The target, polyhydroxyalkanoic acid synthase from Rhodanobacteraceae (possibly a single domain): MPTIDIHRPHGTTRADALETTQKIATRMSEKLGTKGHWQPGGLYTFTGPGAKGSITVGDSEIHVVVELGMMLTFMKGTIEDEIRRKLEEHFGR

The starting binder, a 122-residue nanobody: ELQLVESGGGLVQAGGSLTVSCAASGRTSSIVFMAWSRQAPGKERELVAGIINGKIIAYADTVKGRFTISRDNAKNTLYLQMNSLKPEDTAMYYCAAIAEGRDNPDEGYVYWGQGTQVTVSG

Modelled complex:
Amino acid sequence: MPTIDIHRPHGTTRADALETTQKIATRMSEKLGTKGHWQPGGLYTFTGPGAKGSITVGDSEIHVVVELGMMLTFMKGTIEDEIRRKLEEHFGR
Amino acid sequence: ELQLVESGGGLVQAGGSLTVSCAASGRTSSIVFMAWSRQAPGKERELVAGIINGKIIAYADTVKGRFTISRDNAKNTLYLQMNSLKPEDTAMYYCAAIAEGRDNPDEGYVYWGQGTQVTVSG
């Protein structure tokens, strides 16, 4: 199962990063057709018909993991670029 | 249920153009991913273009710059515009979709059309 695995510094407080990540998580759910929810420890998990994964908001970085089903393997690079673009849009310096 | 019906295939000279269509009917609002694949005689089926929710588009390297995928949500129709066609593009072209399950939205079901033949001579 192909996996997108991104570590990115957020450059802000953990509280701000959590709020911002909620916006990204909402957008990701719309684009991938997934549904998710927050867990203790700043962890967002999501599942859907072609993808599943998590976003972990740490003290200094965001860790995004997306596992893609076989049909979406074809889309891996494009989906990864979109996620990186969203992270840059919201967390860019 | 979701149903997919392809049309628009035919015979075309190398260097020419052709557009194939895929009409979706039924549970079309549950579709999260659509794609075109193709299968040449004696070869495995391969994805050539895909589109997620009309927003994220990818192409196989072999067709980049020549093929354009698009979706008309109002007509529930997926298109593949093929330009600069080559004999190696000869294949049965299949429409595919992933849709949310009726009872289990987290589960995806894959649907395939019957295919439309594209033959490139030259």
């Amino acid at each position: 199962m192909p996996t997108i695995d991104i570590h990115r510094p957020h450059g802000t407080t953990r509280a701000d990063a959590l709020e911002t990540t909620q916006k990204i998580a909402t957008r990701m759910s719309e684009k991938l057709g997934t549904k998710g929810h927050w867990q203790p420890g700043g962890l967002y998990t999501f599942t859907g018909p072609g993808a599943k994964g998590s976003i972990t908001v740490g003290d200094s970085e965001i860790h995004v993991v997306v596992e893609l089903g076989m049909m979406l393997t074809f889309m891996k690079g494009t989906i990864e670029d979109e996620i990186r673009r969203k992270l840059e849009e919201h967390f860019g310096r | 249920e979701l149903q997919l019906v392809e049309s628009g295939g035919g015979l075309v000279q190398a260097g020419g153009s052709l557009t194939v269509s895929c009409a979706a009917s039924g549970r079309t609002s549950s579709i999260v991913f659509m794609a075109w694949s193709r299968q040449a005689p004696g070869k495995e089926r391969e994805l050539v273009a895909g589109i997620i929710n009309g927003k994220i588009i990818a192409y196989a390297d072999t067709v980049k710059g020549r093929f354009t995928i698009s979706r008309d949500n109002a007509k529930n129709t997926l298109y593949l515009q093929m330009n600069s066609l080559k004999p190696e593009d000869t294949a049965m072209y299949y429409c595919a979709a992933i849709a949310e399950g009726r009872d289990n939205p987290d589960e995806g079901y894959v649907y395939w059309g019957q295919g439309t033949q594209v033959t490139v001579s030259g």

The site combined a largely hydrophobic helical surface of the target (L32, M71, L72, F74, M75, T78, I79), charged neighbors (R27, E30, K31, E82), and a strand and loop carrying T47 and P49. Numbering is sequential along each chain rather than by an antibody scheme. All structures and outcomes here are computed predictions, untested by experiment. Each round altered the parent, meaning the best design so far.

Round 1 tried F33→L in the binder's CDR1, where phenylalanine lay against target M71, L72 and M75. The prediction was a worse binder. Leucine kept M71 and L72 but lost M75, suggesting that the ring's reach mattered.

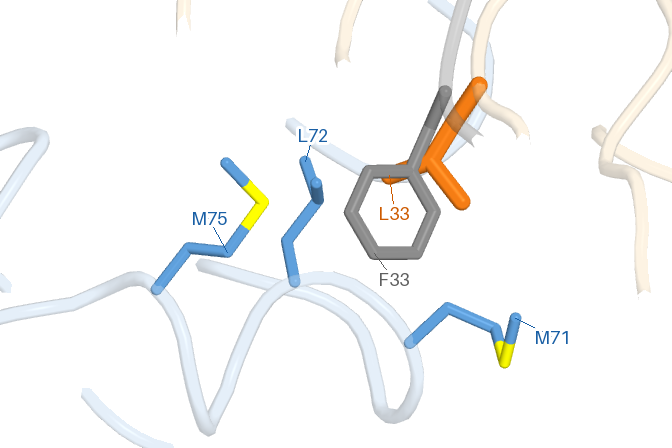
F33→L beside target M71, L72 and M75, with the old side chain gray, the new one orange and target residues blue. Each close-up shows one of several predicted models, with close polar atoms joined by dashes; the discussion ignores those that don't recur across predictions.

Round 2 paired I56→Y in CDR2 with I98→W in CDR3. I56 had touched target K31, M75 and T78, and I98 had touched target P49 and M71. The swaps rendered the binder far less potent in predicted binding. No reliable pose emerged; the larger rings may have crowded the interface, but neither could be blamed alone.

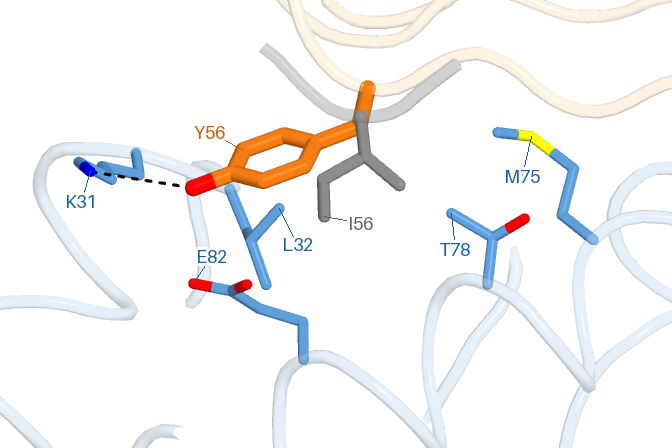
I56→Y with target K31, L32, M75, T78 and E82.

Round 3 combined the binder swaps G50→F and A96→G. The glycine had grazed target F74 and M75, and the alanine target M71. This complex was predicted to bind far less tightly than the parent's. The variant could not be placed with confidence, perhaps because a ring did not fit where glycine had been, though the swaps were not separated.

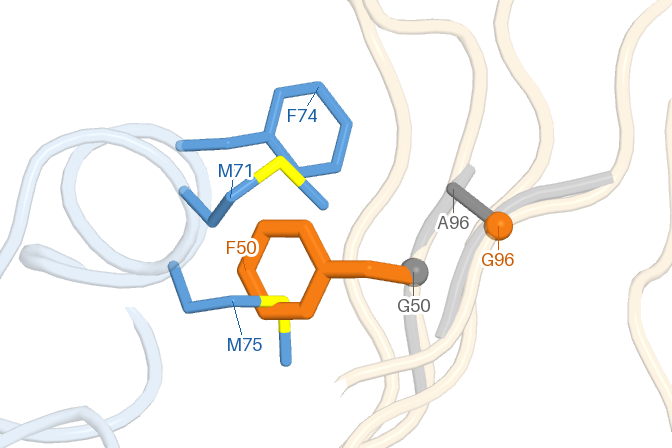
G50→F and A96→G laid onto the parent's pose, near target M71, F74 and M75.

Round 4 made G50→D alone, at the same CDR2 glycine beside target F74 and M75. In the model, it appeared to compromise binding severely. The pose was again uncertain. Burying a charge against those hydrophobic residues would plausibly be costly, as would any added bulk.

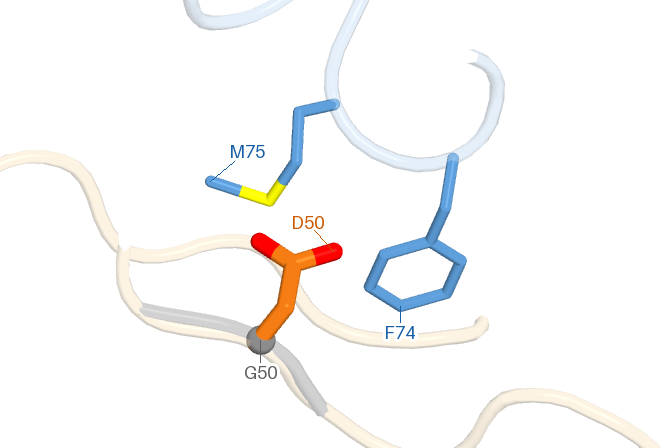
G50→D laid onto the parent's pose, beside target F74 and M75.

Round 5 tested I52→L in CDR2, where isoleucine met target L32, L72, M75 and I79. The computed effect on binding was favorable, and this variant became the parent. Leucine kept the first three contacts, while binder I56 shifted from target T78 to I79 and binder F33 gained target F74. Binder N53 gained target G33 but lost a hydrogen bond to the K31 backbone. Moving the side chain's branch point may have let its neighbors settle better.

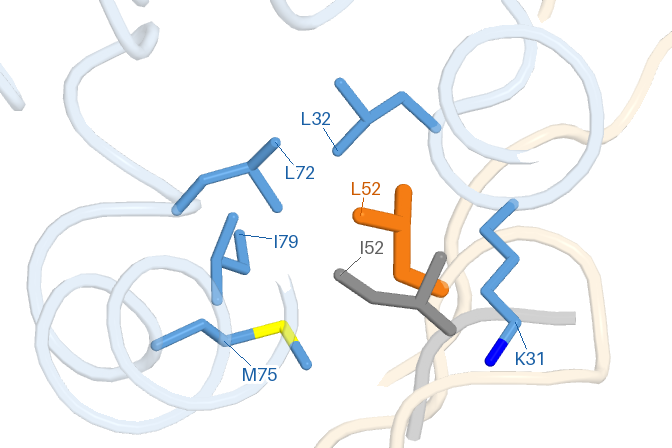
I52→L among target K31, L32, L72, M75 and I79.

Round 6 made I56→L, at a residue then touching target K31, M75 and I79. In silico, the swap raised affinity, and it was carried forward. Leucine kept K31 and I79 and exchanged M75 for E82, while binder L52 traded target M75 for I79. Since the two side chains are equal in size, shape was the likely cause.

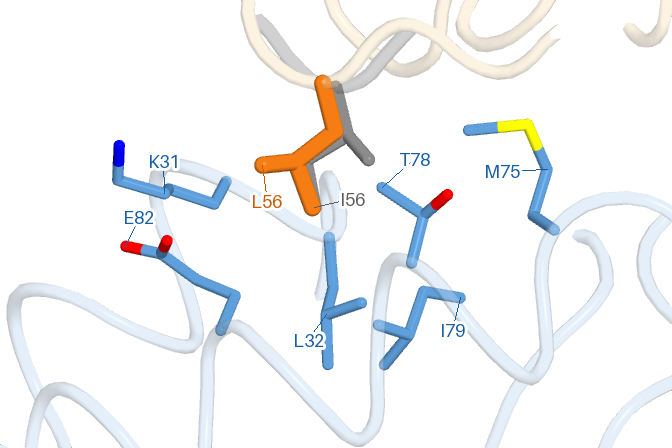
I56→L with target K31, M75, I79 and E82 among its neighbors.

Round 7 joined K55→E with I98→L. K55 had rested against target E30 and K31, and I98 against target P49, M71 and L72. The result was a better predicted binder, and both swaps entered the parent. E55 formed a salt bridge with target R27, whereas L98 only brushed the surface. An acid probably suited the nearby positive charges, although this round did not isolate either swap.

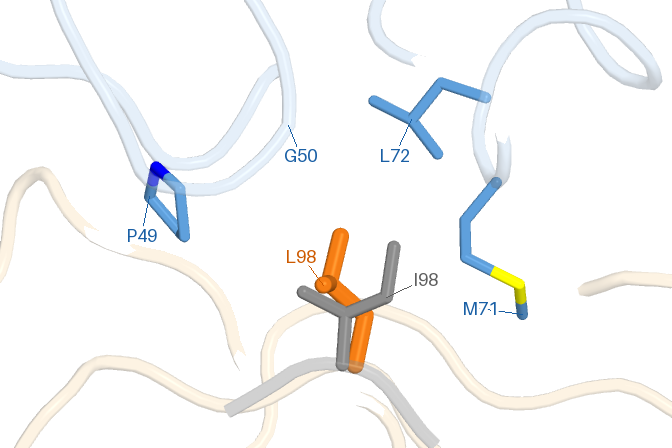
I98→L near target P49, G50, M71 and L72.

Round 8 tried L52→Y, where leucine contacted target K31, L32, L72 and I79. The swap made the modelled binder less potent at binding. Tyrosine retained the last three contacts and hydrogen-bonded to the L32 backbone, while binder E55 switched its salt bridge from target R27 to K31. The new hydrogen bond apparently did not repay the cost of accommodating a ring.

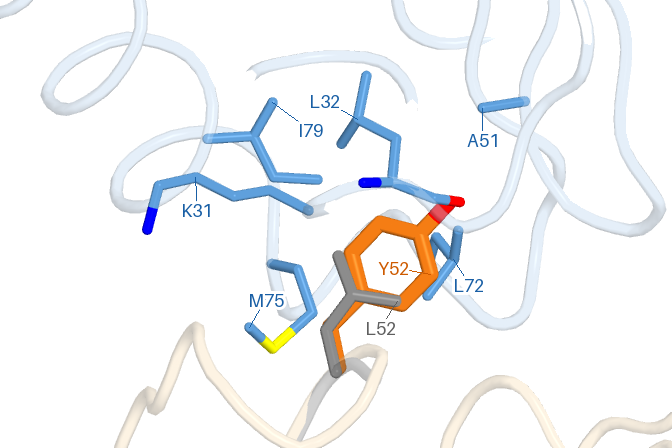
L52→Y amid target K31, L32, L72, M75 and I79.

Round 9 replaced the same leucine, with its mostly hydrophobic partners, through L52→D. The complex was expected to bind far less tightly than the parent's. Aspartate only skimmed target K31 and M75, and the binder lost its hydrogen bond to target E30 and its salt bridge to R27. A short, charged side chain probably left this oily patch poorly covered.

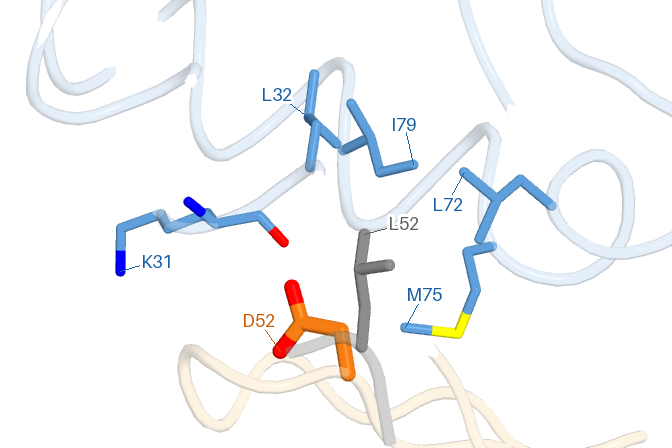
L52→D with target K31, L32, L72, M75 and I79.

Round 10 combined G50→D with I57→V in CDR2. The glycine had lightly touched target F74 and M75, and the isoleucine M75 and T78. By computation, the pair appeared to weaken binding greatly. No dependable pose was found, echoing round 4, so the aspartate may have been enough to explain it.

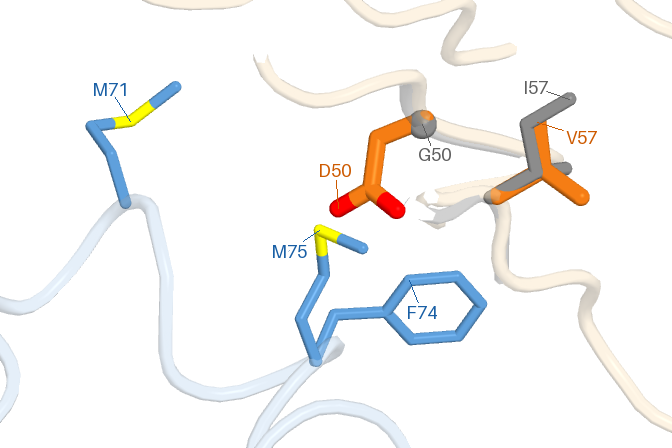
G50→D and I57→V near target M71, F74 and M75.

Round 11 made A58→F in CDR2, where alanine sat against target F74 and M75. The predicted effect was strongly unfavorable. Phenylalanine touched the same two residues, so the contacts did not explain the loss, though the space may have suited only a small side chain.

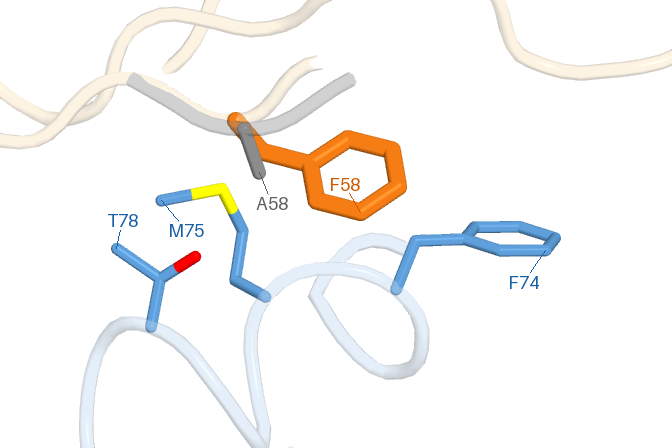
A58→F beside target F74, M75 and T78.

Round 12 tested G50→N, at the binder glycine that skirted target F74 and M75. In silico, affinity fell sharply. Asparagine pressed against M75, and binder L56 lost target K31. Because asparagine is neutral, charge alone could not account for the results here; limited room fitted all three replacements tried.

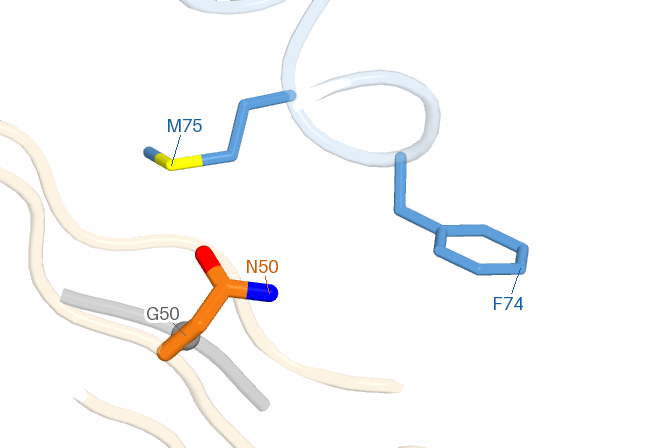
G50→N beside target F74 and M75.

Round 13 paired F33→V with I57→P. F33 had covered target M71, L72 and M75, while I57 had grazed target M75 and T78. The model gave a far worse binder. Valine lost M75, as leucine had, and although the P57 backbone hydrogen-bonded to target T78, binder N53 lost its bond to target E30. Either the shorter side chain or proline's constraint on the backbone could have contributed.

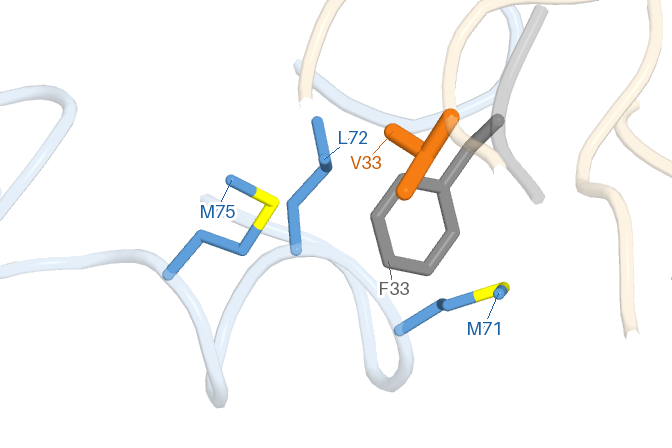
F33→V with target M71, L72 and M75.

Round 14 brought together Y59→F in CDR2 and G108→L in CDR3, at residues in faint contact with target F74 and P49, respectively. The swaps left the binder far less potent in computed binding. F59 remained marginal, while L108 leaned on P49 and binder D106 lost its hydrogen bond and packing with target T47. Added bulk may have displaced CDR3, though the swaps were not separated.

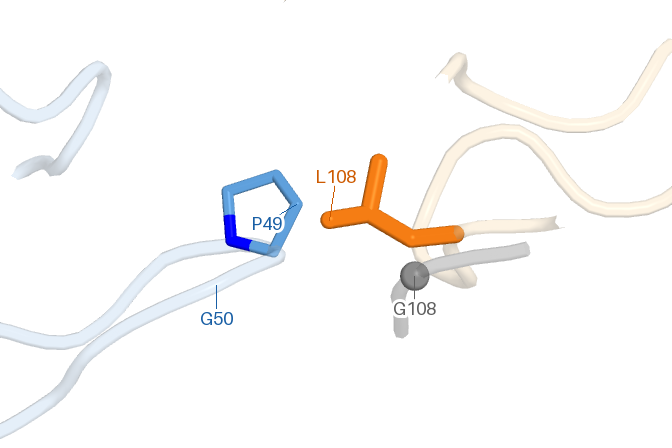
G108→L next to target P49 and G50.

Round 15 tried E107→A in CDR3, where glutamate scarcely reached target P49. The complex was predicted to bind about as tightly as the parent's, and the parent was retained. Alanine was similarly peripheral, suggesting that this side chain contributed little.

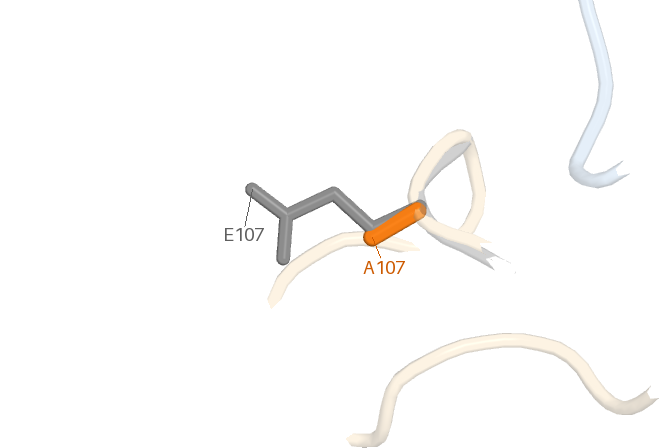
E107→A, with no target residue close enough to be drawn.

Round 16 made E55→G, at the glutamate paired with target R27. The swap appeared roughly neutral in the model and was not kept. Glycine made no steady target contact. The salt bridge therefore seemed to be worth little, as is common for ion pairs exposed to water, which cautioned against crediting it for round 7.

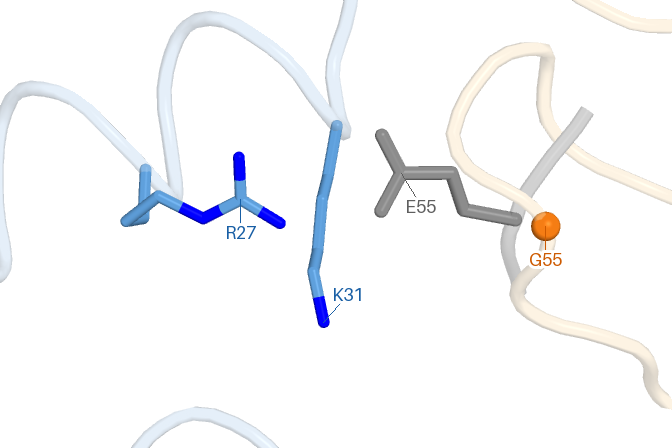
E55→G near target R27 and K31.

Round 17 tested G108→I alone, at the CDR3 glycine that brushed target P49. In silico, it lowered affinity greatly. Isoleucine lay against P49, and binder L52 lost target K31. Taken with round 14, this suggested that the loop needed glycine's small size or backbone freedom.

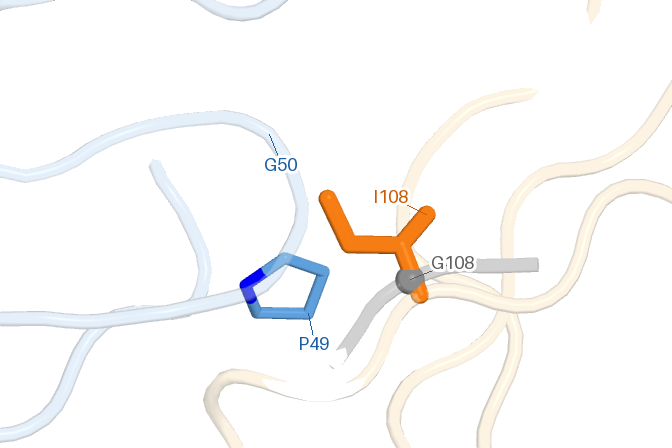
G108→I next to target P49 and G50.

Round 18 tried E100→M in CDR3, where glutamate rested on target P49. The swap was not expected to alter affinity appreciably, and the parent stood. Methionine also rested on P49, so that contact probably depended little on charge.

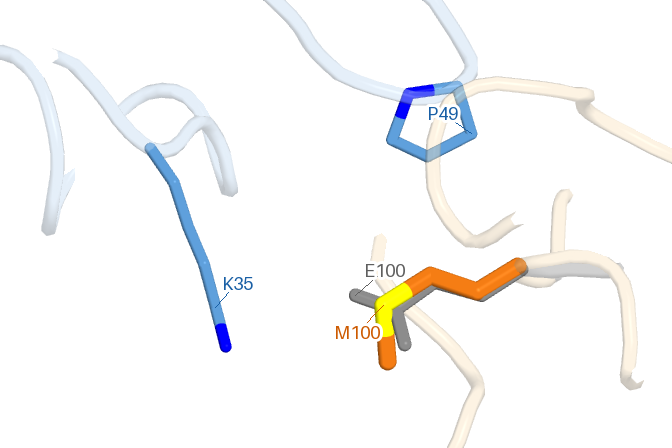
E100→M with target K35 and P49.

The best design overall was the round 7 variant, carrying I52→L, K55→E, I56→L and I98→L. It had a confidently modelled interface and was predicted to bind far better than the start.

Its sequence: ELQLVESGGGLVQAGGSLTVSCAASGRTSSIVFMAWSRQAPGKERELVAGILNGELIAYADTVKGRFTISRDNAKNTLYLQMNSLKPEDTAMYYCAALAEGRDNPDEGYVYWGQGTQVTVSG

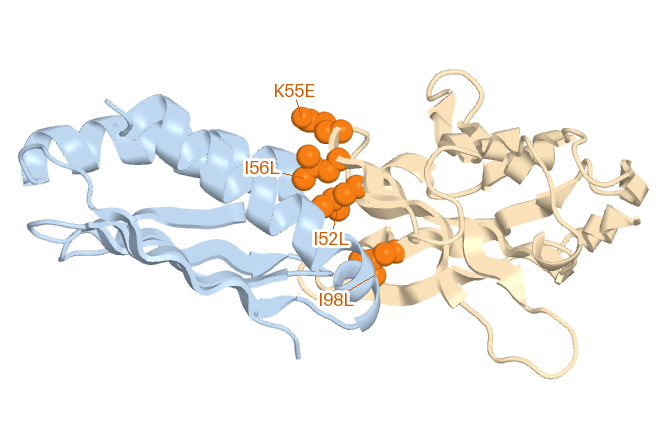
The whole final complex, with the target pale blue, the binder pale orange and the side chains that differ from the start as orange spheres.

Against this target, the predictions favored closely fitted hydrophobic coverage of the helices. That meant phenylalanine at binder position 33, spanning target M71, L72 and M75, and leucines at 52 and 56, together covering target K31, L32, L72, I79 and E82. Binder L47 and V110 added hydrophobic contacts, V32 met target P49, and N53 and D106 supplied hydrogen bonds, though none of these was varied. Binder E55 and L98 were favored as a pair, yet the acids at 55, 100 and 107 could each be replaced with little predicted change.

The predictions also favored keeping binder G50, A58 and G108 small, even though the two glycines hardly touched the target. They argued against adding bulk at those positions, shrinking F33, or placing a charge or a large polar ring at position 52.